# A nanobody against ribosomal protein S18-alanine N-acetyltransferase

The surface this nanobody covers takes in several strands, part of a helix, neighbouring loops and the proline-rich tail of the target, ribosomal protein S18-alanine N-acetyltransferase from Actinomycetota. It mixes charged side chains with hydrophobic ones and exposed backbone.

Target sequence: MTPPLEIRRLTYADLPQVIAVERRAFGTPWSLAMFVLELSKPSGICLAAVREGRIVGYLVCSRYDVVWHVMNVAVDDRLLRGGIATALIERLFSIADGPGERYTLEVRTSNEAAIKLYERFGFRAAGRRQGYYHDNREDAVIMWRVAEEGAPGSAPPPENRAGTAETGAGTAG

Starting nanobody: QVQLQESGGGLVQAGGSLRLSCAASGSIDDKYKVTWYRQAPGKQREWVATMNANGYTRYASSVEGRFTLSRDNAKNTVYLQMNSLKPEDTAVYYCNLVDVDGDYWGQGTQVTVSS

Co-folded model of the target and the binder:
């Protein structure tokens, strides 16, 4: 049985573990300073995926103007096939989605698994930045997602939510 | 953590106005996404309006131009101003606040628009 996965707010206290995962996951990892900067932004969404008390993935999303920029999504490379990236992205949308909300990201052209994941969530390729990744001069694919208008509510009330039924006092009132 | 209380519903004639309030038990700020939903008897709950974390608002096409969201963080309260009400606006209206740490709902307030 797979231990439960918790998605919660990424905090400054998480950063030592985040840096370790970042260095394993990327050829050009973010610095500590970059994570600190992103956590300091009041309008951003930074998520940690936690299993058995350990950081197993994270997502950093920033809002510029009226667009959500998915800046960094990483999963511990020892755990790549466990659905962790999916859980992070689903939580991001549960927080940020509304009709017409727009998202953008960059991804390596060679990262077919990530591109397919993002396509499942409605991202589509919309451009390319030549030589974007300095380690091997690989291009980035720029992808965009627009939340559908009229989409079903993303967070319906729980069936068992305790609500006081409004009852009028009957009788001669 | 955060508890929500809607108020301001009631009976109003078509063409009239109501202002719904959603008061939070704790401090709110611009990080919360605020959404109003409504549910008429026998129908699925439908989205009405959202103010996202940066204060941008979106409205369902059925209410755009008639309804306005606003927020007063000093009072920990969100408002839905409803103008030019129609009988089809009759429903229980629910306030929802969402951030990274939680997803909070009120109990709902009844709006009844008579023709």
């Amino acid at each position: 049985m797979t231990p439960p996965l918790e998605i919660r707010r990424l905090t400054y206290a998480d950063l030592p573990q985040v840096i370790a995962v970042e260095r394993r996951a990327f050829g050009t990892p973010w610095s500590l300073a970059m994570f600190v900067l992103e956590l300091s932004k009041p309008s951003g969404i930074c998520l940690a995926a936690v299993r058995e008390g350990r950081i197993v993935g994270y997502l950093v999303c920033s809002r510029y103007d009226v667009v959500w920029h998915v800046m960094n999504v990483a999963v511990d490379d020892r755990l790549l096939r466990g659905g962790i990236a999916t859980a992070l992205i689903e939580r991001l949308f549960s927080i940020a989605d509304g009709p017409g909300e727009r998202y953008t990201l960059e991804v390596r052209t060679s990262n077919e698994a990530a591109i397919k994941l993002y396509e499942r969530f409605g991202f589509r390729a919309a451009g390319r930045r030549q030589g974007y990744y300095h380690d091997n001069r690989e291009d980035a694919v720029i992808m965009w997602r627009v939340a559908e208008e009229g989409a079903p509510g993303s967070a319906p009330p729980p069936e068992n939510r305790a609500g006081t039924a409004e009852t009028g006092a009957g009788t001669a009132g | 953590q955060v508890q929500l209380q809607e108020s301001g519903g009631g009976l109003v004639q078509a063409g009239g106005s109501l202002r719904l309030s959603c008061a939070a038990s704790g401090s709110i700020d611009d990080k919360y996404k605020v959404t109003w939903y409504r549910q008429a008897p026998g129908k699925q709950r439908e989205w009405v309006a959202t103010m996202n974390a940066n204060g941008y608002t979106r409205y369902a096409s059925s209410v755009e131009g008639r309804f306005t969201l606003s927020r007063d963080n000093a009072k920990n309260t969100v408002y839905l101003q409803m103008n030019s009400l129609k009988p089809e606006d009759t429903a229980v209206y629910y306030c929802n606040l969402v951030d990274v740490d939680g997803d909070y709902w009120g109990q709902g307030t009844q709006v009844t628009v008579s023709s």

All structures here are models, and every effect on binding is computed from them rather than measured. Residues are numbered sequentially along each chain, not by an antibody scheme. Each step mutates the incumbent, the best design so far.

## CDR3 and CDR1 along the strands and helix

Step 1. What does Val100Ala do in the binder's CDR3?

Result: Predicted binding is improved, and this design becomes the incumbent. Valine lies against target Arg9, Leu47 and Ile95. Alanine retains only Arg9 of these, but keeps the backbone hydrogen bond to target Arg91.

The binder also shifts, bringing its Lys31 against target Ile45, Ala53 against Ile95 and Val98 against Ser94. Hydrogen bonds from binder Lys33 to target Asp97 and from binder Asp99 to target Arg91 are lost. The smaller side chain may let the whole binder settle more favorably.

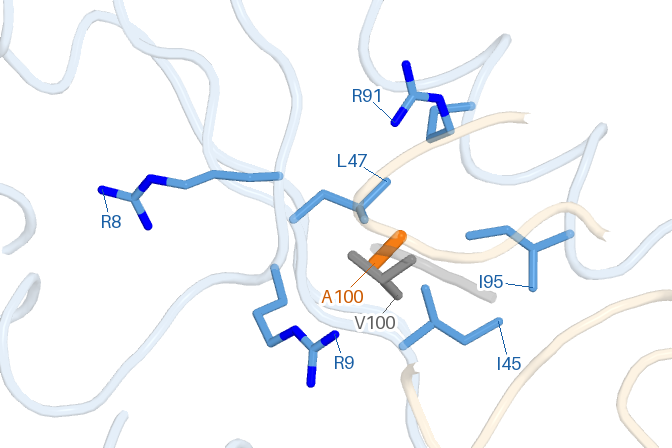
Val100Ala near target Arg9, Leu47, Arg91 and Ile95, with the old side chain gray, the new one orange and target residues blue. Throughout, dashed lines are the polar contacts of just the one model drawn; a bond that most other predictions lack is treated as absent in the text.

Step 2. How does Asp101Glu, next along CDR3, compare?

Result: It reduces predicted binding. The aspartate rests on target Arg9, forms a salt bridge with it and hydrogen-bonds to its backbone. Glutamate has the same charge, yet the complex cannot be placed reliably. Its extra methylene may spoil a short-range fit.

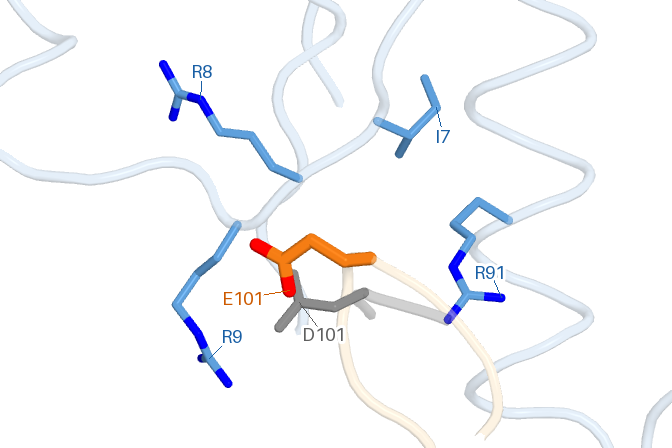
Asp101Glu with target Ile7, Arg8, Arg9 and Arg91.

Step 3. What follows from Tyr32Ala in CDR1?

Result: Predicted binding is essentially unchanged, so the incumbent stays. Tyrosine only grazes target Ile95, and alanine has no consistent partner. As the binder shifts, its Lys31 gains a hydrogen bond to the backbone of target Pro42, while its Asn52 loses one to target Glu101. The ring appears to contribute little.

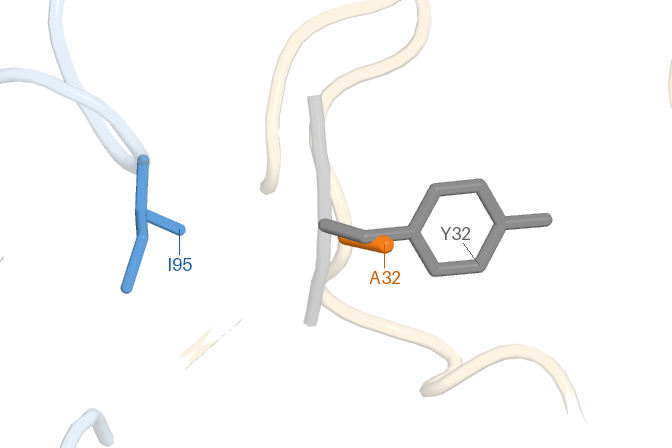
Tyr32Ala beside target Ile95.

Step 4. What is the effect of Gly102Ser in CDR3?

Result: Predicted binding is greatly reduced. Glycine just brushes target Arg91, and serine yields no dependable arrangement. So light a contact does not explain the drop; the loop may need a backbone shape that glycine adopts most easily.

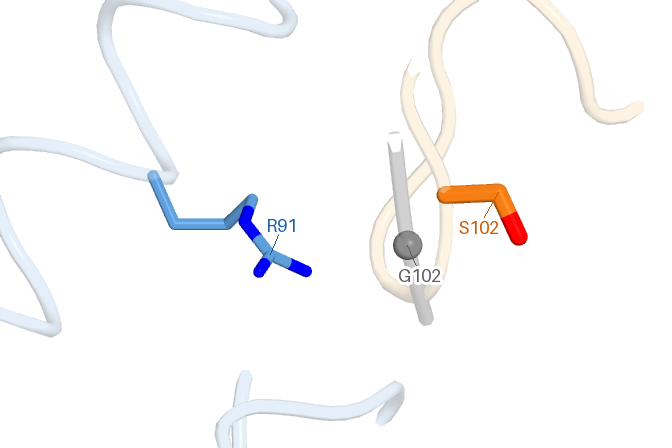
Gly102Ser beside target Arg91.

Step 5. How do Lys31Arg/Ala100Asn fare together?

Result: The pair sharply reduces predicted binding. In the incumbent, Lys31 lies on target Ser43 and Ile45, and Ala100 sits against target Arg9. The variant's placement is uncertain. A broader charged group or a larger polar one could be at fault, and this step cannot separate them.

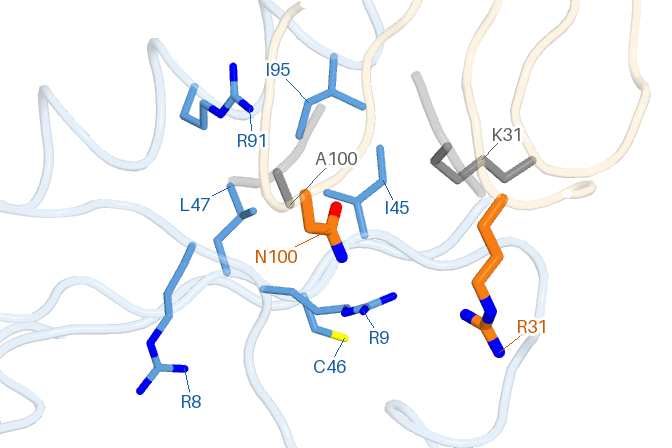
Lys31Arg/Ala100Asn with target Arg9, Ile45, Leu47, Arg91 and Ile95.

Step 6. What about Gly102Leu?

Result: Here predicted binding is much reduced, with no reliable model of the complex. A small polar residue and a larger hydrophobic one have now both lost to glycine, suggesting that this spot by target Arg91 suits having no side chain.

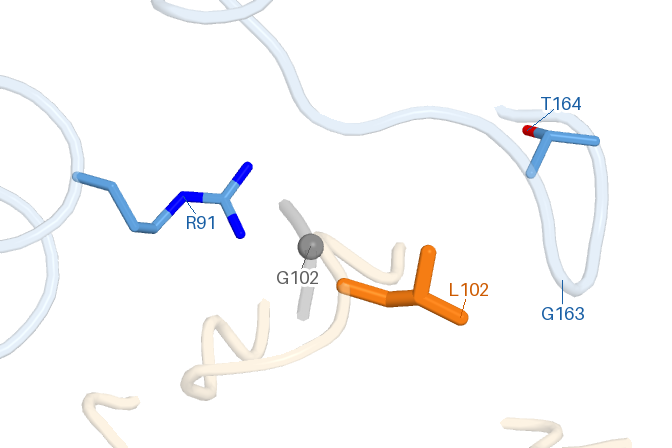
Gly102Leu with target Arg91, Gly163 and Thr164.

Step 7. What does Ala100Lys do on its own?

Result: Predicted binding is reduced, and the binder finds no well-defined position. Lysine would put a long, positive side chain where alanine meets the positive target Arg9. Crowding and repulsion are both plausible causes.

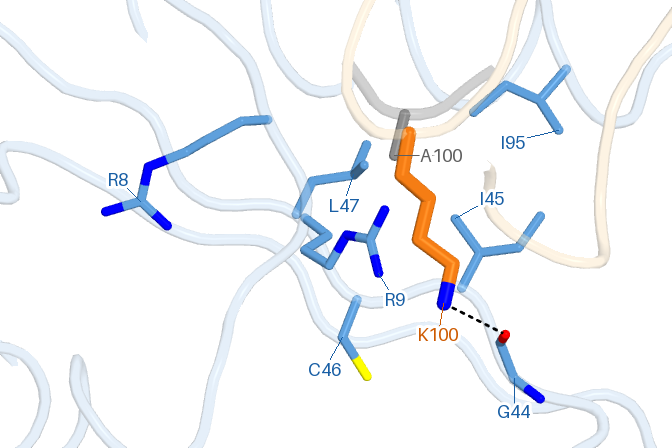
Ala100Lys with target Arg9, Ile45, Leu47 and Ile95.

Step 8. How does Lys31Tyr affect the design?

Result: The mutation causes a large reduction in predicted binding and leaves the docking uncertain. Lysine's flexible chain can lie along target Ser43 and Ile45, whereas a rigid ring may be too bulky there.

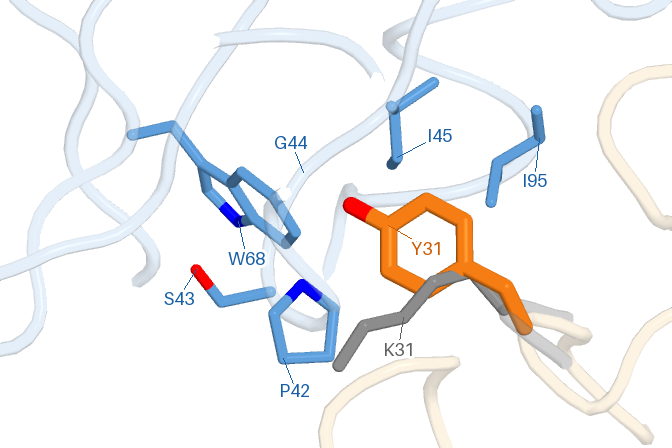
Lys31Tyr, laid onto the earlier design's pose, with target Pro42, Ser43, Ile45 and Trp68.

Step 9. What comes of Lys31Asn/Tyr56Ser/Ala100Val, spanning all three CDRs?

Result: Predicted binding is heavily reduced, and no trustworthy complex emerges. Asparagine lacks the long hydrocarbon stretch that Lys31 can lay on target Ile45. Serine removes a CDR2 ring that skims target Arg63, Val66 and Glu101, and valine reverses step 1. Their shares of the loss are unknown.

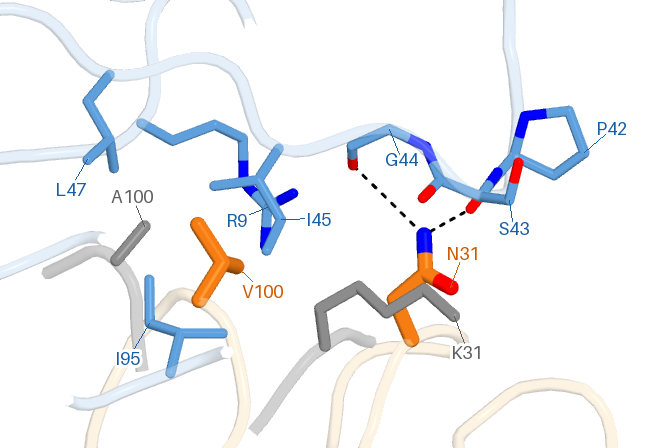
Lys31Asn and Ala100Val with target Arg9, Ser43, Ile45, Leu47 and Ile95.

## CDR2 and CDR1 around the target's loops

Step 10. What happens with Asn54Gly in CDR2?

Result: Predicted binding is improved, giving a new incumbent. Asparagine leans on target Arg63 and hydrogen-bonds to target Glu101, while glycine only skims target Arg63 and Trp68.

Hydrogen bonds appear elsewhere: from the backbone of binder Ser27 to target Arg9, and from binder Lys31 and Lys33 to the backbones of target Pro42 and Asp97, respectively. Glycine may relax CDR2 and let the other contacts settle, outweighing the local loss.

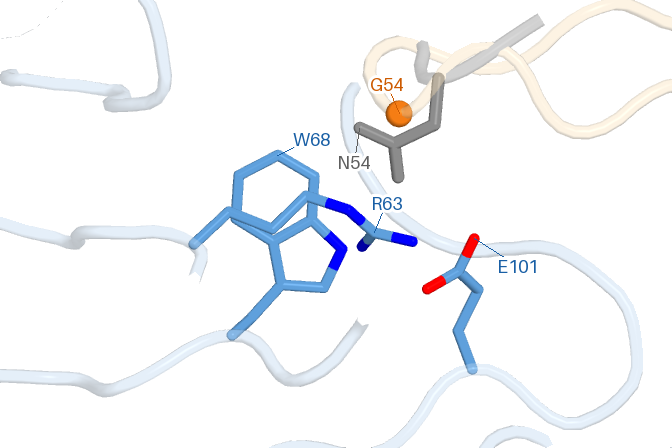
Asn54Gly with target Arg63, Trp68 and Glu101.

Step 11. How do Lys31Leu/Arg58Gly, in CDR1 and CDR2, compare?

Result: Together they improve predicted binding, and both are carried forward. Leucine gives up lysine's hydrogen bond to target Pro42, but keeps Ser43 and Ile45 and adds Gly44 and Trp68. A nonpolar side chain plausibly suits this largely hydrophobic patch.

Gly58 drops arginine's contact with target Pro99 and its hydrogen bond to the Gly150 backbone. The bond from binder Ser27 also disappears. Leucine's wider packing is a tempting explanation, but neither mutation is tested alone.

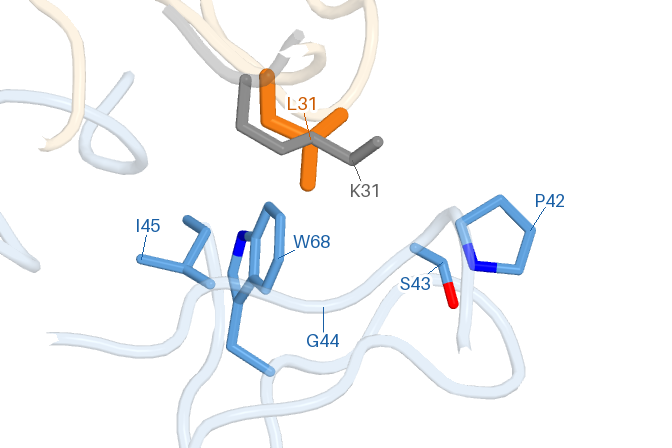
Lys31Leu with target Pro42, Ser43, Gly44, Ile45 and Trp68.

Step 12. What is the effect of Asn52Ser/Tyr56Ser/Asp101Asn?

Result: With all three, predicted binding is improved, and this becomes the incumbent. Ser52 keeps the hydrogen bond to target Glu101 while releasing Ala96 and Asp97. Tyr56 lies on target Gly98 and Pro99; Ser56 instead touches Pro99 and Glu101 and hydrogen-bonds to the latter. Short hydroxyl side chains seem well matched to that carboxylate.

Binder Asn101 loses the salt bridge and packing with target Arg9 but keeps the bond to its backbone, so a charge here is not essential. In the framework, Trp47 gains contact with target Gly150, and Trp105 with target Pro157. The credit belongs to the set.

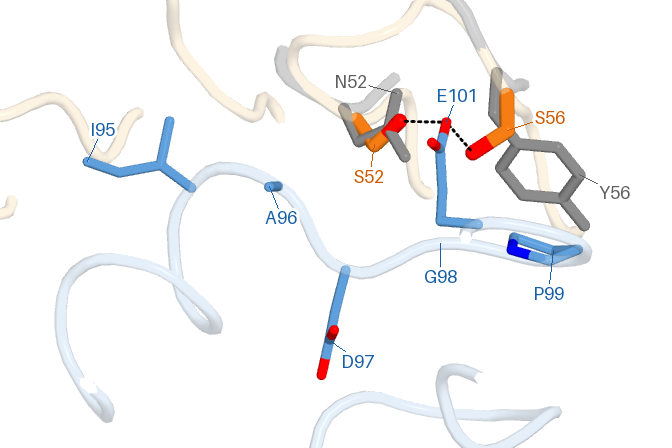
Asn52Ser and Tyr56Ser with target Ala96, Asp97, Gly98, Pro99 and Glu101.

Step 13. What do Leu31Asp/Ser56Thr/Asp99Thr do?

Result: This combination reduces predicted binding. Asp31 exchanges leucine's packing for a hydrogen bond to the backbone of target Gly44. Thr56 still bonds to target Glu101 but leaves Pro99. Binder position 99 remains at the fringe of target Arg91 and Ile95. Losing the packing at position 31 is a likely cause, though it is not isolated.

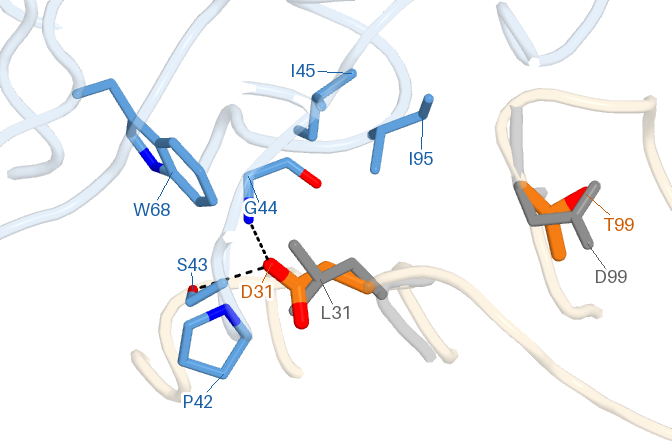
Leu31Asp and Asp99Thr with target Ser43, Gly44, Ile45, Trp68 and Ile95.

Step 14. How does Ser52Val fare?

Result: Predicted binding is reduced. Valine touches more of the target, lying against Ala96, Asp97, Gly98 and Glu101, but cannot make serine's hydrogen bond to Glu101. Binder Lys33 also loses its bond to the target's Asp97 backbone. This polar site seems to value hydrogen bonding above added packing.

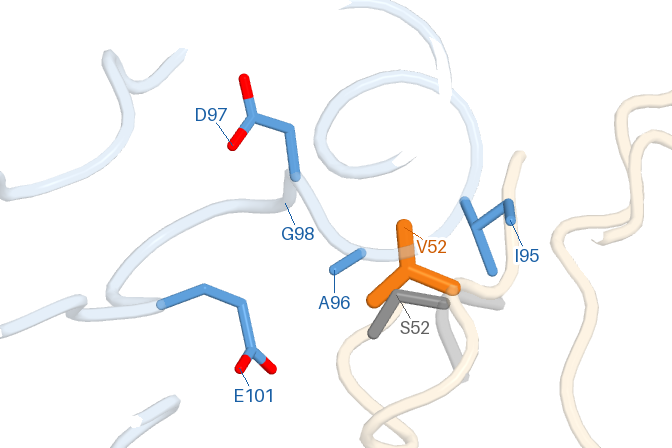
Ser52Val with target Ala96, Asp97, Gly98 and Glu101.

Step 15. What follows from Leu31Ile/Asp99Glu?

Result: Relative to the incumbent, predicted binding is reduced. Isoleucine keeps target Ser43 and Ile45 but misses Gly44 and Trp68, perhaps because it branches nearer the backbone than leucine. Glu99, like aspartate, hardly meets target Arg91 and Ile95, and binder Ser56 no longer packs against target Glu101. The contacts point to position 31 without proving it.

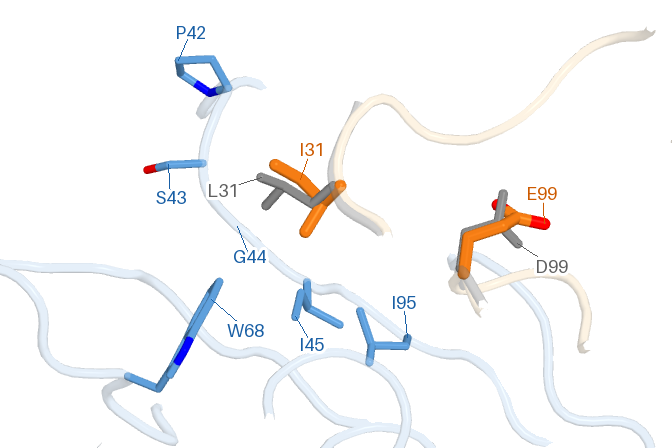
Leu31Ile/Asp99Glu with target Ser43, Gly44, Ile45, Trp68 and Ile95.

## The whole interface

The best design is that of step 12, carrying Lys31Leu/Asn52Ser/Asn54Gly/Tyr56Ser/Arg58Gly/Val100Ala/Asp101Asn. Its predicted binding is greatly improved over the start, and its interface is modelled with confidence.

Final nanobody: QVQLQESGGGLVQAGGSLRLSCAASGSIDDLYKVTWYRQAPGKQREWVATMSAGGSTGYASSVEGRFTLSRDNAKNTVYLQMNSLKPEDTAVYYCNLVDANGDYWGQGTQVTVSS

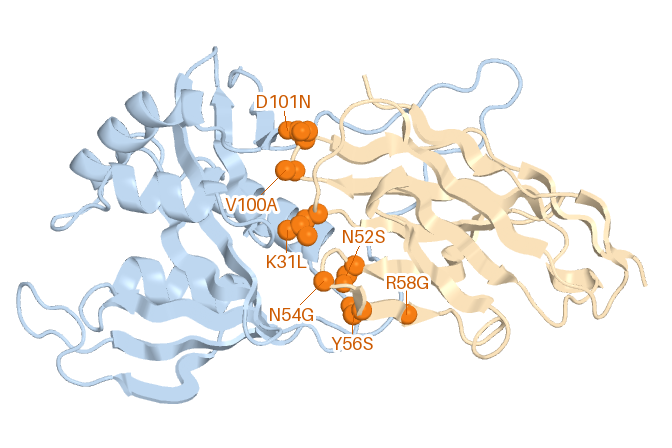
The final complex, with the target pale blue, the binder pale orange and side chains that differ from the start as orange spheres.

The predictions favor leucine at binder position 31, spanning target Ser43, Gly44, Ile45 and Trp68, and serines at 52 and 56, hydrogen-bonding to target Glu101, although these arrive in combinations. Near target Arg9 and Arg91, they favor a compact CDR3: alanine at 100, a short hydrogen-bonding residue at 101 and glycine at 102. Glycine is also preferred to asparagine at 54.

Unmutated binder residues complete the modelled interface. Asp29 forms a salt bridge with target Arg9; Lys33, Ala53 and Val98 hold the target's Ser94–Asp97 stretch; and framework Arg45, Trp47 and Trp105 meet its tail.

The predictions argue against tyrosine at binder position 31, valine at 52, lysine at 100, glutamate at 101 and serine or leucine at 102. Overall, they favor small, well-placed side chains over added bulk.